# Editing a minibinder against a bacterial flavin reductase like domain-containing protein

Target sequence: MDVLKPTNLIEVVADSVQYRKSVSKFATGIAIITCEDDDGKVHGMTINSFTSISLDPPTVLISLKPGKAHRLITKSGRFGASILSEAQQDHSSHFSGRPQESLVPDFAIRHSVPTLRQCLAWFECDISERVQVHDHTLFLARVRHCDGIDGSPLMFFGSQYHRPVIASQINA

Starting binder sequence: SSLLEEYAQDPGNFDLLVAEAERLISKVKDQKVKEKAQDHLENFMDFFNWRYDFMGGDVEEYRKEAQKFIKKFEEILGEDN

Structure prediction before any mutation:
């Protein structure tokens, strides 16, 4: 009888290559997470793990592995998030380790955190909870301020960047 | 070092590459050099975490970026007097 007292469990999991291919079918936007480094300079990192969790109180989630962004926001307890428009693929590349030589990012200091000045939407976030999940940390954060504009997003699907299809070409 | 170079060959060794780099940082005596080396490592980790985990990274791209990381990392460590 071994049903209620755990012993050594062998977990069957999906193949990692097939898993990555399968999750890439879930289309997302792209966000830049921003924070100040130890010298007061803005550090940014590209993610697609941005999720709305709650309307009341307004709460978002991001998921990061260890690295500079992770360390800085763990220390400060806050971050900015900027949702990219279809015209900002260069920003996604810039903040994901491929600096774009012709790009000088334009940041705004909102109330307490930097964001991109130009983006579809920006969020000022105070971290309220962290959950360690294997090699990632989930950061739950209260949104103190946010705003946005009309426009089309930069999309990520099939591990590739995409732009929205113009709606007028969907002859309904 | 030879362990860093070994781990740079295969992105499956990324965690081992990070662990070896952290081990080398722990031996640094000059605090400014230690902080610089840690910052350089963490910047590389942000790159790998996005490019490899979510962009479907290329093994040859990993090798090139890991070699660039190692070269600069060892230069930084060499500043420890």

The site combined a stretch from target K65 to R71, rich in basic residues, with a loop carrying R98 and a partly hydrophobic patch around I30, I47 and F156. The binder met it mainly through helix 3, which placed W50 on the patch. Edited residues belonged to that helix unless noted.

All structures and outcomes were computed, and none was measured experimentally. Each step was built on and compared with the reference, the best design so far.

## Step 1: D53->N

Binder D53 formed a salt bridge with target K65. With D53->N, predicted recognition of the target continued essentially unaltered. The amide only grazed target R20 and K65, suggesting that the bridge was dispensable.

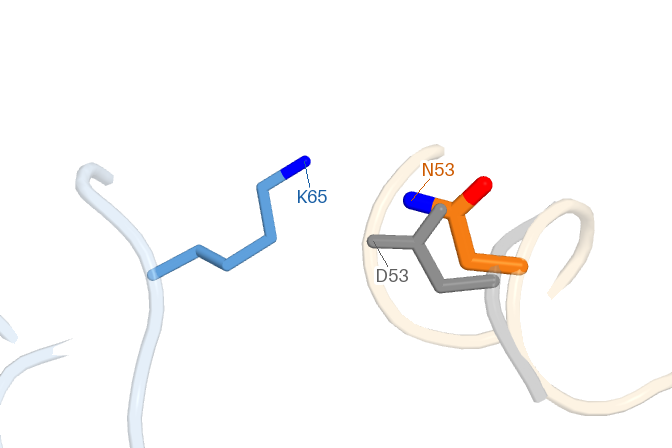
D53->N beside target K65, with the old side chain gray, the new one orange and target residues blue. Here and below, any dashes link polar atoms that lie close in one sampled model; a bond that most other predictions lack is treated as absent in the text.

## Step 2: R51->Q

Binder R51 lay against the like-charged target R98. In the R51->Q variant, the modelled hold was about the same. Glutamine stayed against R98 and hydrogen-bonded to target S96, so removing the repulsion was apparently not enough.

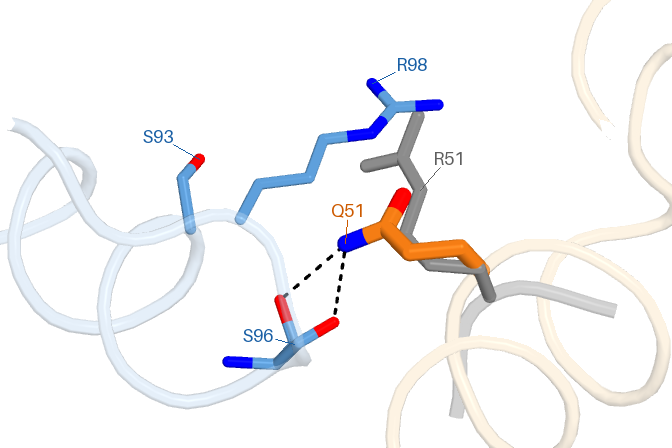
R51->Q with target S93, S96 and R98.

## Step 3: D39->K

Binder D39 made a salt bridge with target K68. Against the reference, D39->K was predicted to give a poorer binder. Lysine found no steady partner, the pose shifted, and binder D46 lost its hydrogen bond to target H43. Repulsion from K68 was a likely cause.

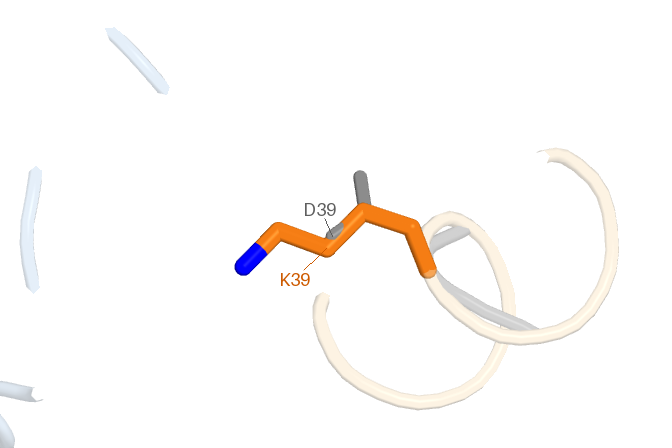
D39->K, with the old binder laid onto the new pose.

## Step 4: E42->N

Binder E42 rested on target G67, K68 and R71, forming a salt bridge with the last. With E42->N, predicted recognition deteriorated. The shorter, neutral side chain scarcely reached K68 and R71, and binder D46 lost hydrogen bonds, suggesting that glutamate also steadied its neighbor.

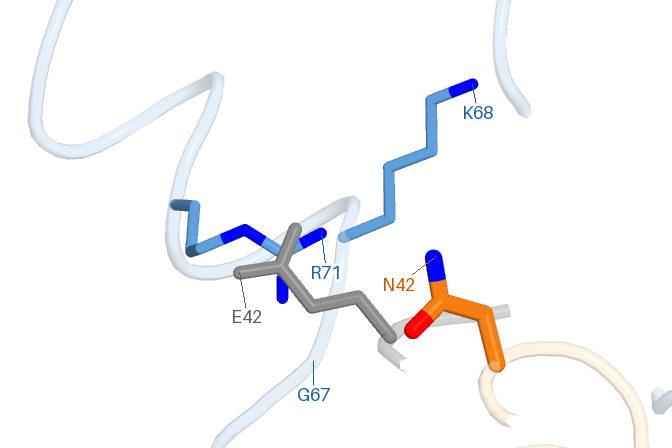
E42->N with target G67, K68 and R71.

## Step 5: F54->V

Binder F54 only brushed target N48, H136, F156 and S159. In the F54->V variant, the computed hold was stronger, and it became the reference. Valine packed against F156, probably because a compact branched group fitted where the ring could not settle.

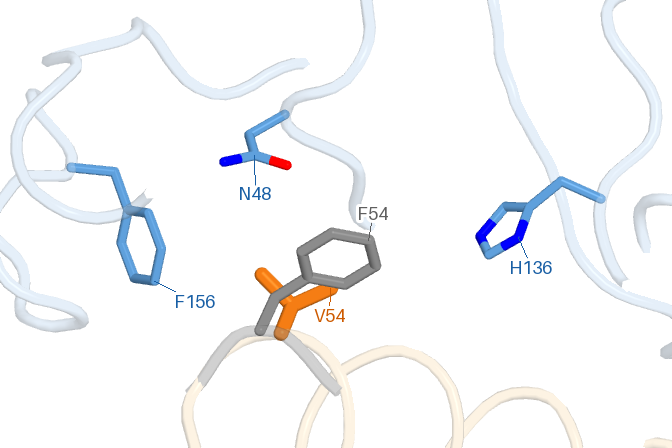
F54->V with target N48, H136 and F156.

## Step 6: M45->F

Binder M45 lay over target P66 and G67. M45->F was predicted to bind less well than the reference. The ring kept those contacts, but binder E42 lost its bridge to target R71 and binder D46 its bond to target H43. Rigid bulk may have displaced them.

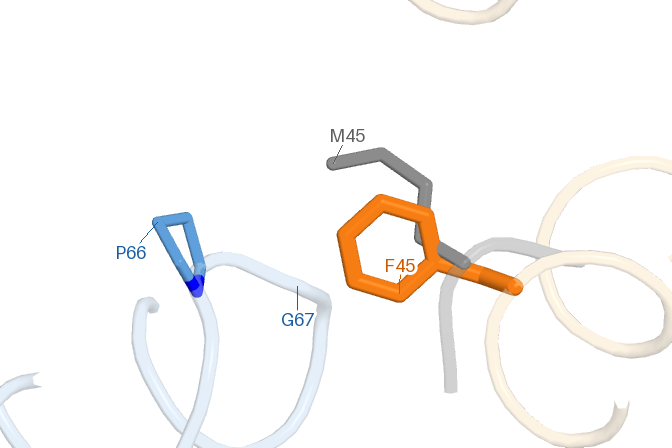
M45->F with target P66 and G67.

## Step 7: D46->Y/M55->L

Binder D46 hydrogen-bonded to target H43 and the backbone of K68 and A69, while binder M55 touched target F156. With both edits, predicted recognition deteriorated sharply. Tyrosine kept the H43 and A69 bonds but lost that to K68, and binder D39 lost its salt bridge. Leucine kept F156 and added a backbone bond to target S159. Replacing a small, backbone-binding carboxylate seemed the likelier cause, though neither edit was tested alone.

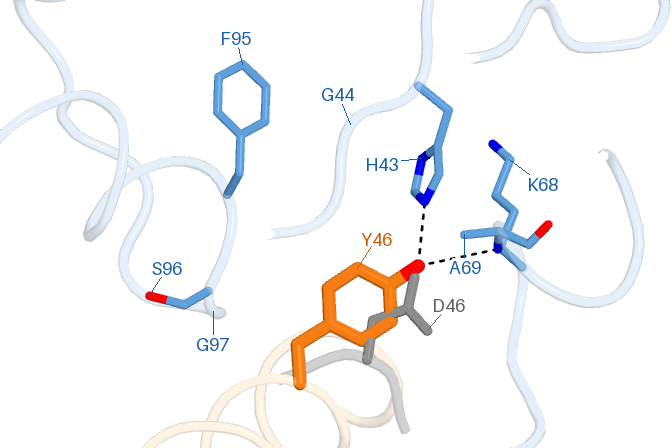
D46->Y with target residues including H43, K68, A69 and S96.

## Step 8: N43->D

Binder N43 skimmed target H43 and K68. In the N43->D variant, the modelled hold was essentially unchanged. Aspartate formed a salt bridge with K68, perhaps redundant because binder D39 already paired with that lysine.

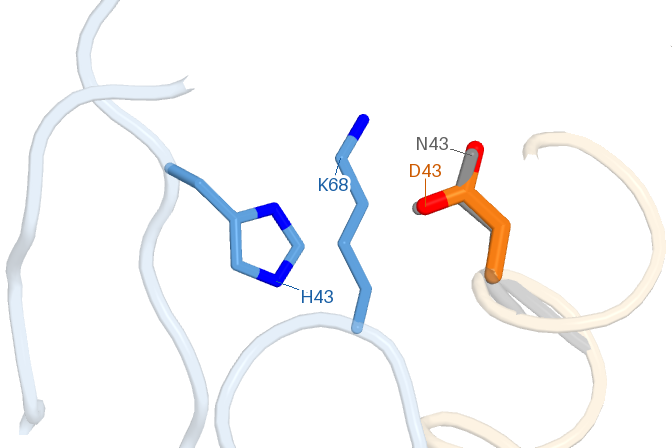
N43->D with target H43 and K68.

## Step 9: E42->R

Binder E42 paired with target R71 and lay against G67 and K68. Against the reference, E42->R was predicted to give a far poorer binder. The variant could not be placed reliably, leaving its contacts unknown. A positive charge facing K68 and R71 was plausibly repelled.

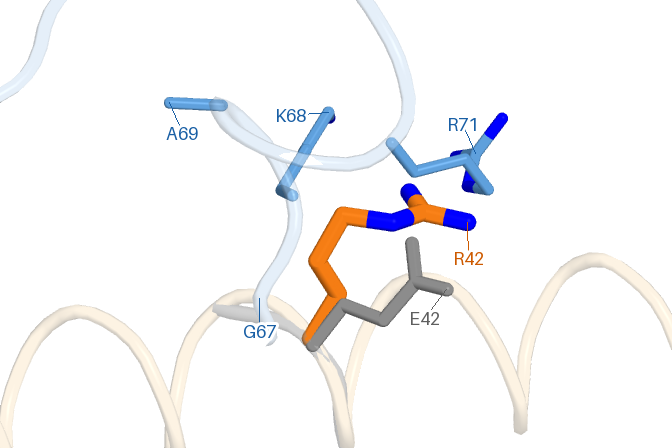
E42->R laid onto the earlier pose, with target G67, K68, A69 and R71.

## Step 10: R51->N

Binder R51 still pressed against target R98. With R51->N, predicted recognition improved greatly, and the edit was carried forward. Asparagine hydrogen-bonded to R98 and the backbone of target S96. Since glutamine had removed the same charge without benefit, the shorter amide's geometry probably mattered.

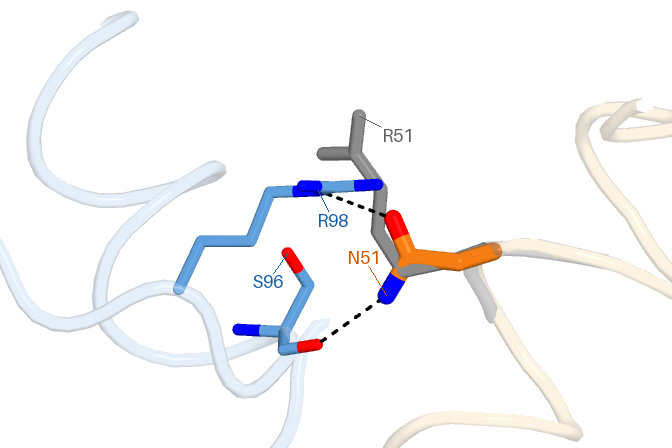
R51->N with target S96 and R98.

## Step 11: E35->D

Binder E35 had no lasting contact with the target. In the E35->D variant, the computed hold stayed about level. Aspartate made none either, consistent with a position outside the interface.

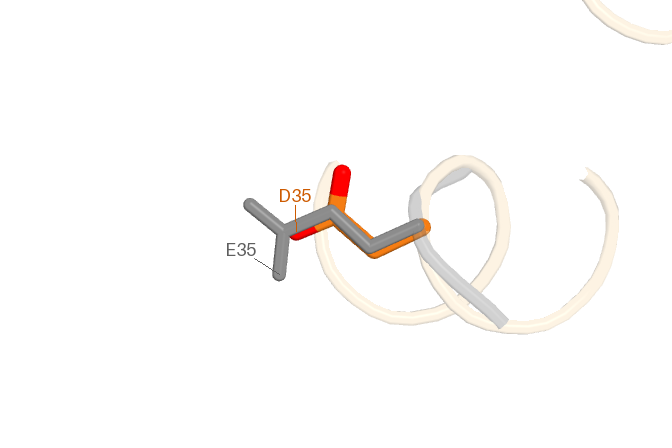
E35->D, with no target residue near enough to draw.

## Step 12: G56->W

Binder G56, in the loop after helix 3, grazed target R20. G56->W was predicted to bind much like the reference. Tryptophan lay against target R20 and K21, and binder M55 reached target Y161. The contacts did not explain why this added packing brought no gain.

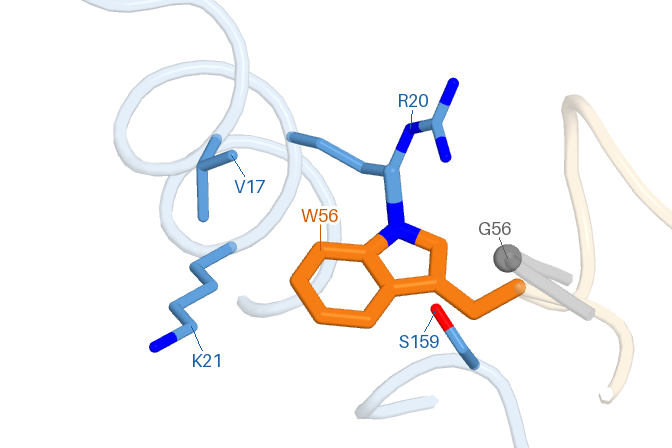
G56->W with target V17, R20, K21 and S159.

## Step 13: M55->S

Binder M55 leaned on target F156. With M55->S, predicted recognition remained much the same. Serine hardly reached target R20, F156 and S159, and binder V54 also lost its F156 packing. Those contacts apparently counted for little on their own.

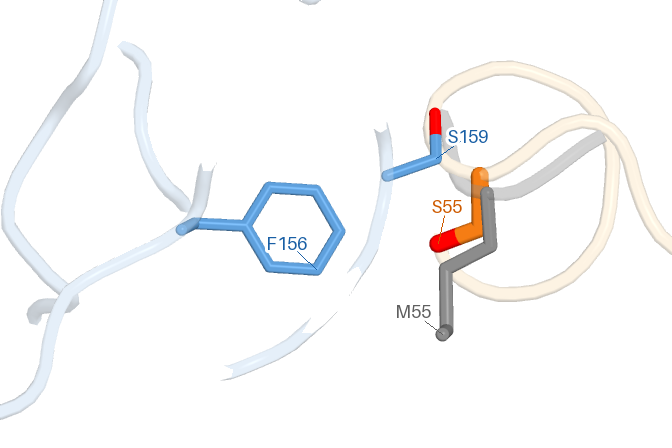
M55->S with target F156 and S159.

## Step 14: M45->Q/E65->D

Binder M45 covered target P66 and G67, while binder E65, in helix 4, had no steady partner. In the double variant, the modelled hold was stronger, and both edits entered the reference. Glutamine kept the packing, and binder D65 took over the salt bridge to target R98 from binder E61. The backbones of binder E42 and target K68 also gained a hydrogen bond. Either edit, or both, could have been responsible.

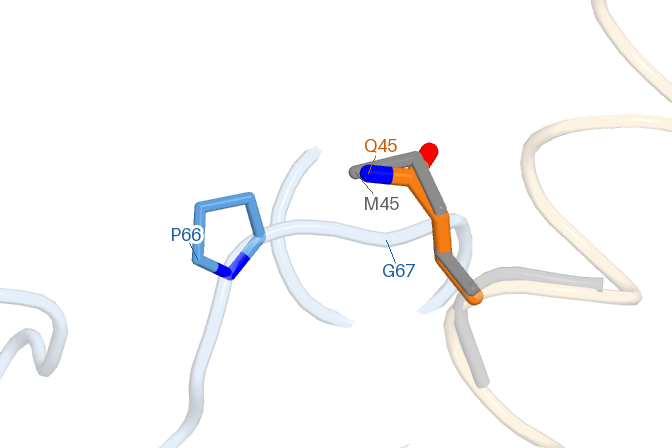
M45->Q with target P66 and G67.

## Step 15: D39->T/N51->T

Binder D39 bridged to target K68, and binder N51 bonded to target S96 and R98. Against the reference, the pair of edits was predicted to give a poorer binder. Both threonines made only glancing contact with those partners. The lost polar bonds probably explained the decline, but each edit's share was unknown.

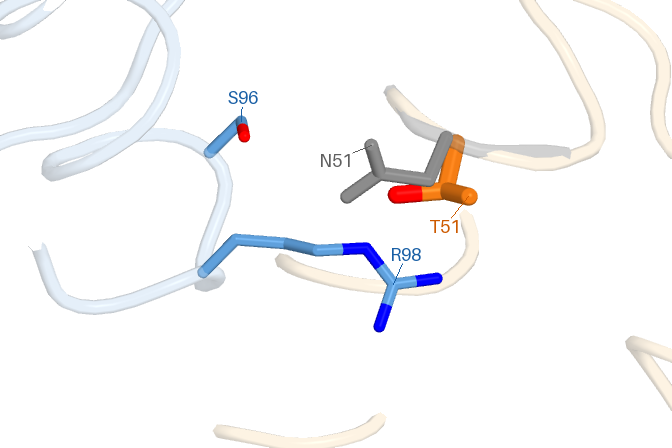
N51->T with target S96 and R98.

## Step 16: Y52->R

Binder Y52 lightly touched target R20 and R98. With Y52->R, predicted recognition deteriorated. Arginine brought a like charge near R20, and hydrogen bonds from binder W50 to target Y161 and from binder N51 to R98 disappeared. Repulsion may have unsettled them.

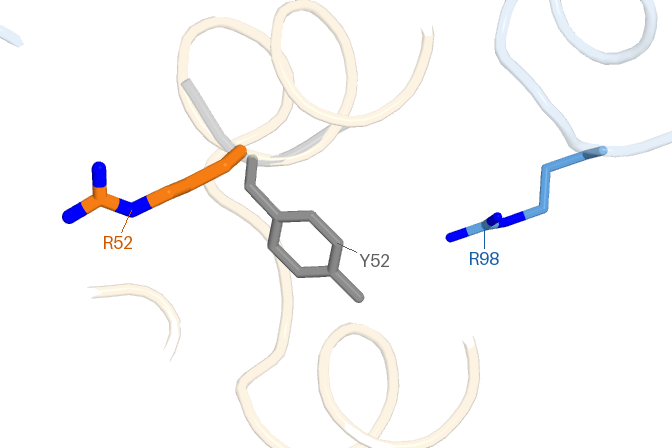
Y52->R with target R98.

## Step 17: V54->L

Binder V54 sat against target F156. In the V54->L variant, the computed hold was weaker. Leucine only skimmed target R20, N48 and F156, and binder W50 lost its bond to target Y161. Like phenylalanine, leucine was probably too large to sit well here.

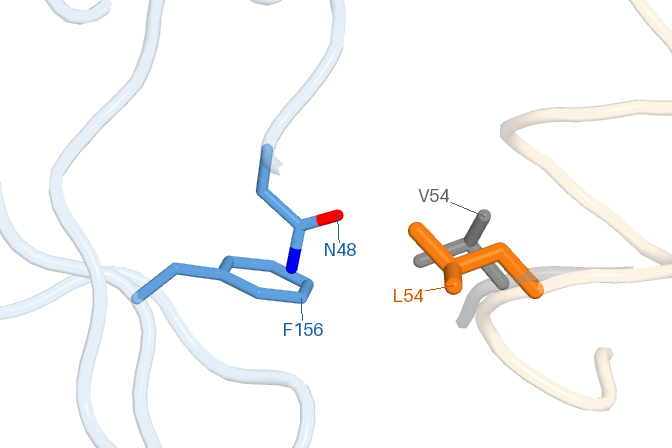
V54->L with target N48 and F156.

## Step 18: G56->D

Binder loop residue G56 made slight contact with target R20. G56->D was predicted to leave binding about equal to the reference. Aspartate packed against R20 and formed a salt bridge, perhaps too exposed to water to add much.

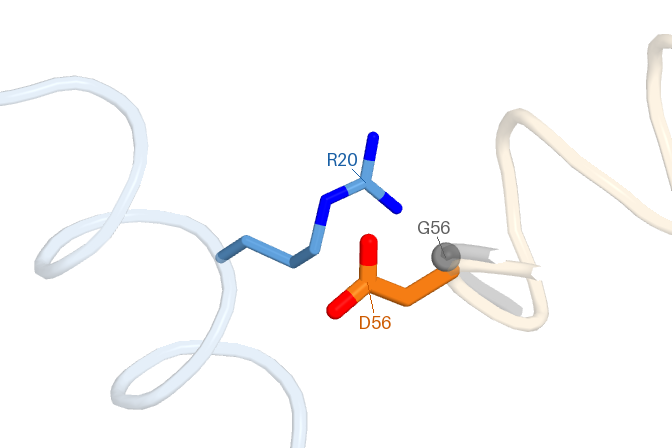
G56->D with target R20.

## The resulting design

The best design came from step 14 and carried M45->Q/R51->N/F54->V/E65->D. It was predicted to bind far better than the start, with a confidently modelled interface.

Final binder sequence: SSLLEEYAQDPGNFDLLVAEAERLISKVKDQKVKEKAQDHLENFQDFFNWNYDVMGGDVEEYRKDAQKFIKKFEEILGEDN

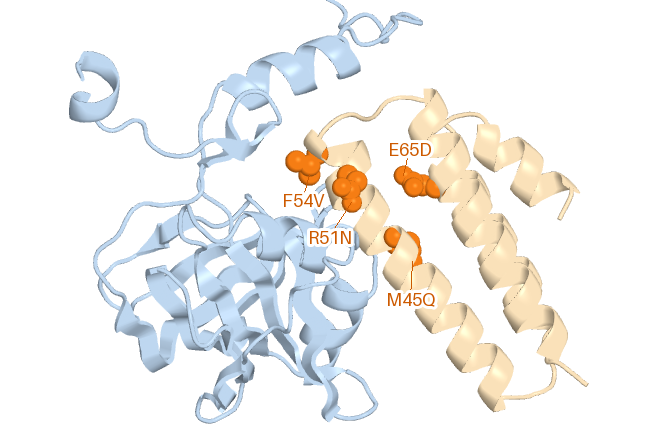
The final complex, with the target pale blue, the binder pale orange and side chains that differ from the start as orange spheres.

## What the predictions favored

The predictions favored acids at binder positions 39 and 42, facing target K68 and R71, and probably a small carboxylate at 46 to bond with target H43 and the nearby backbone. Binder W50 covered the hydrophobic patch and binder N49 bonded to the backbone of target P66, though neither was varied. In the binder, asparagine did best at 51, linking target S96 and R98, and compact valine did best at 54, beside target F156. Binder Q45 and D65 were favored as a pair.

The binder changes to avoid were positive charge at 39, 42 or 52, a short neutral residue at 42, an aromatic ring at 45 and probably 46, and larger hydrophobic groups at 54. The edits tried at 35, 43, 53 and 56, and serine at 55, made little predicted difference, even when they added a salt bridge or more packing.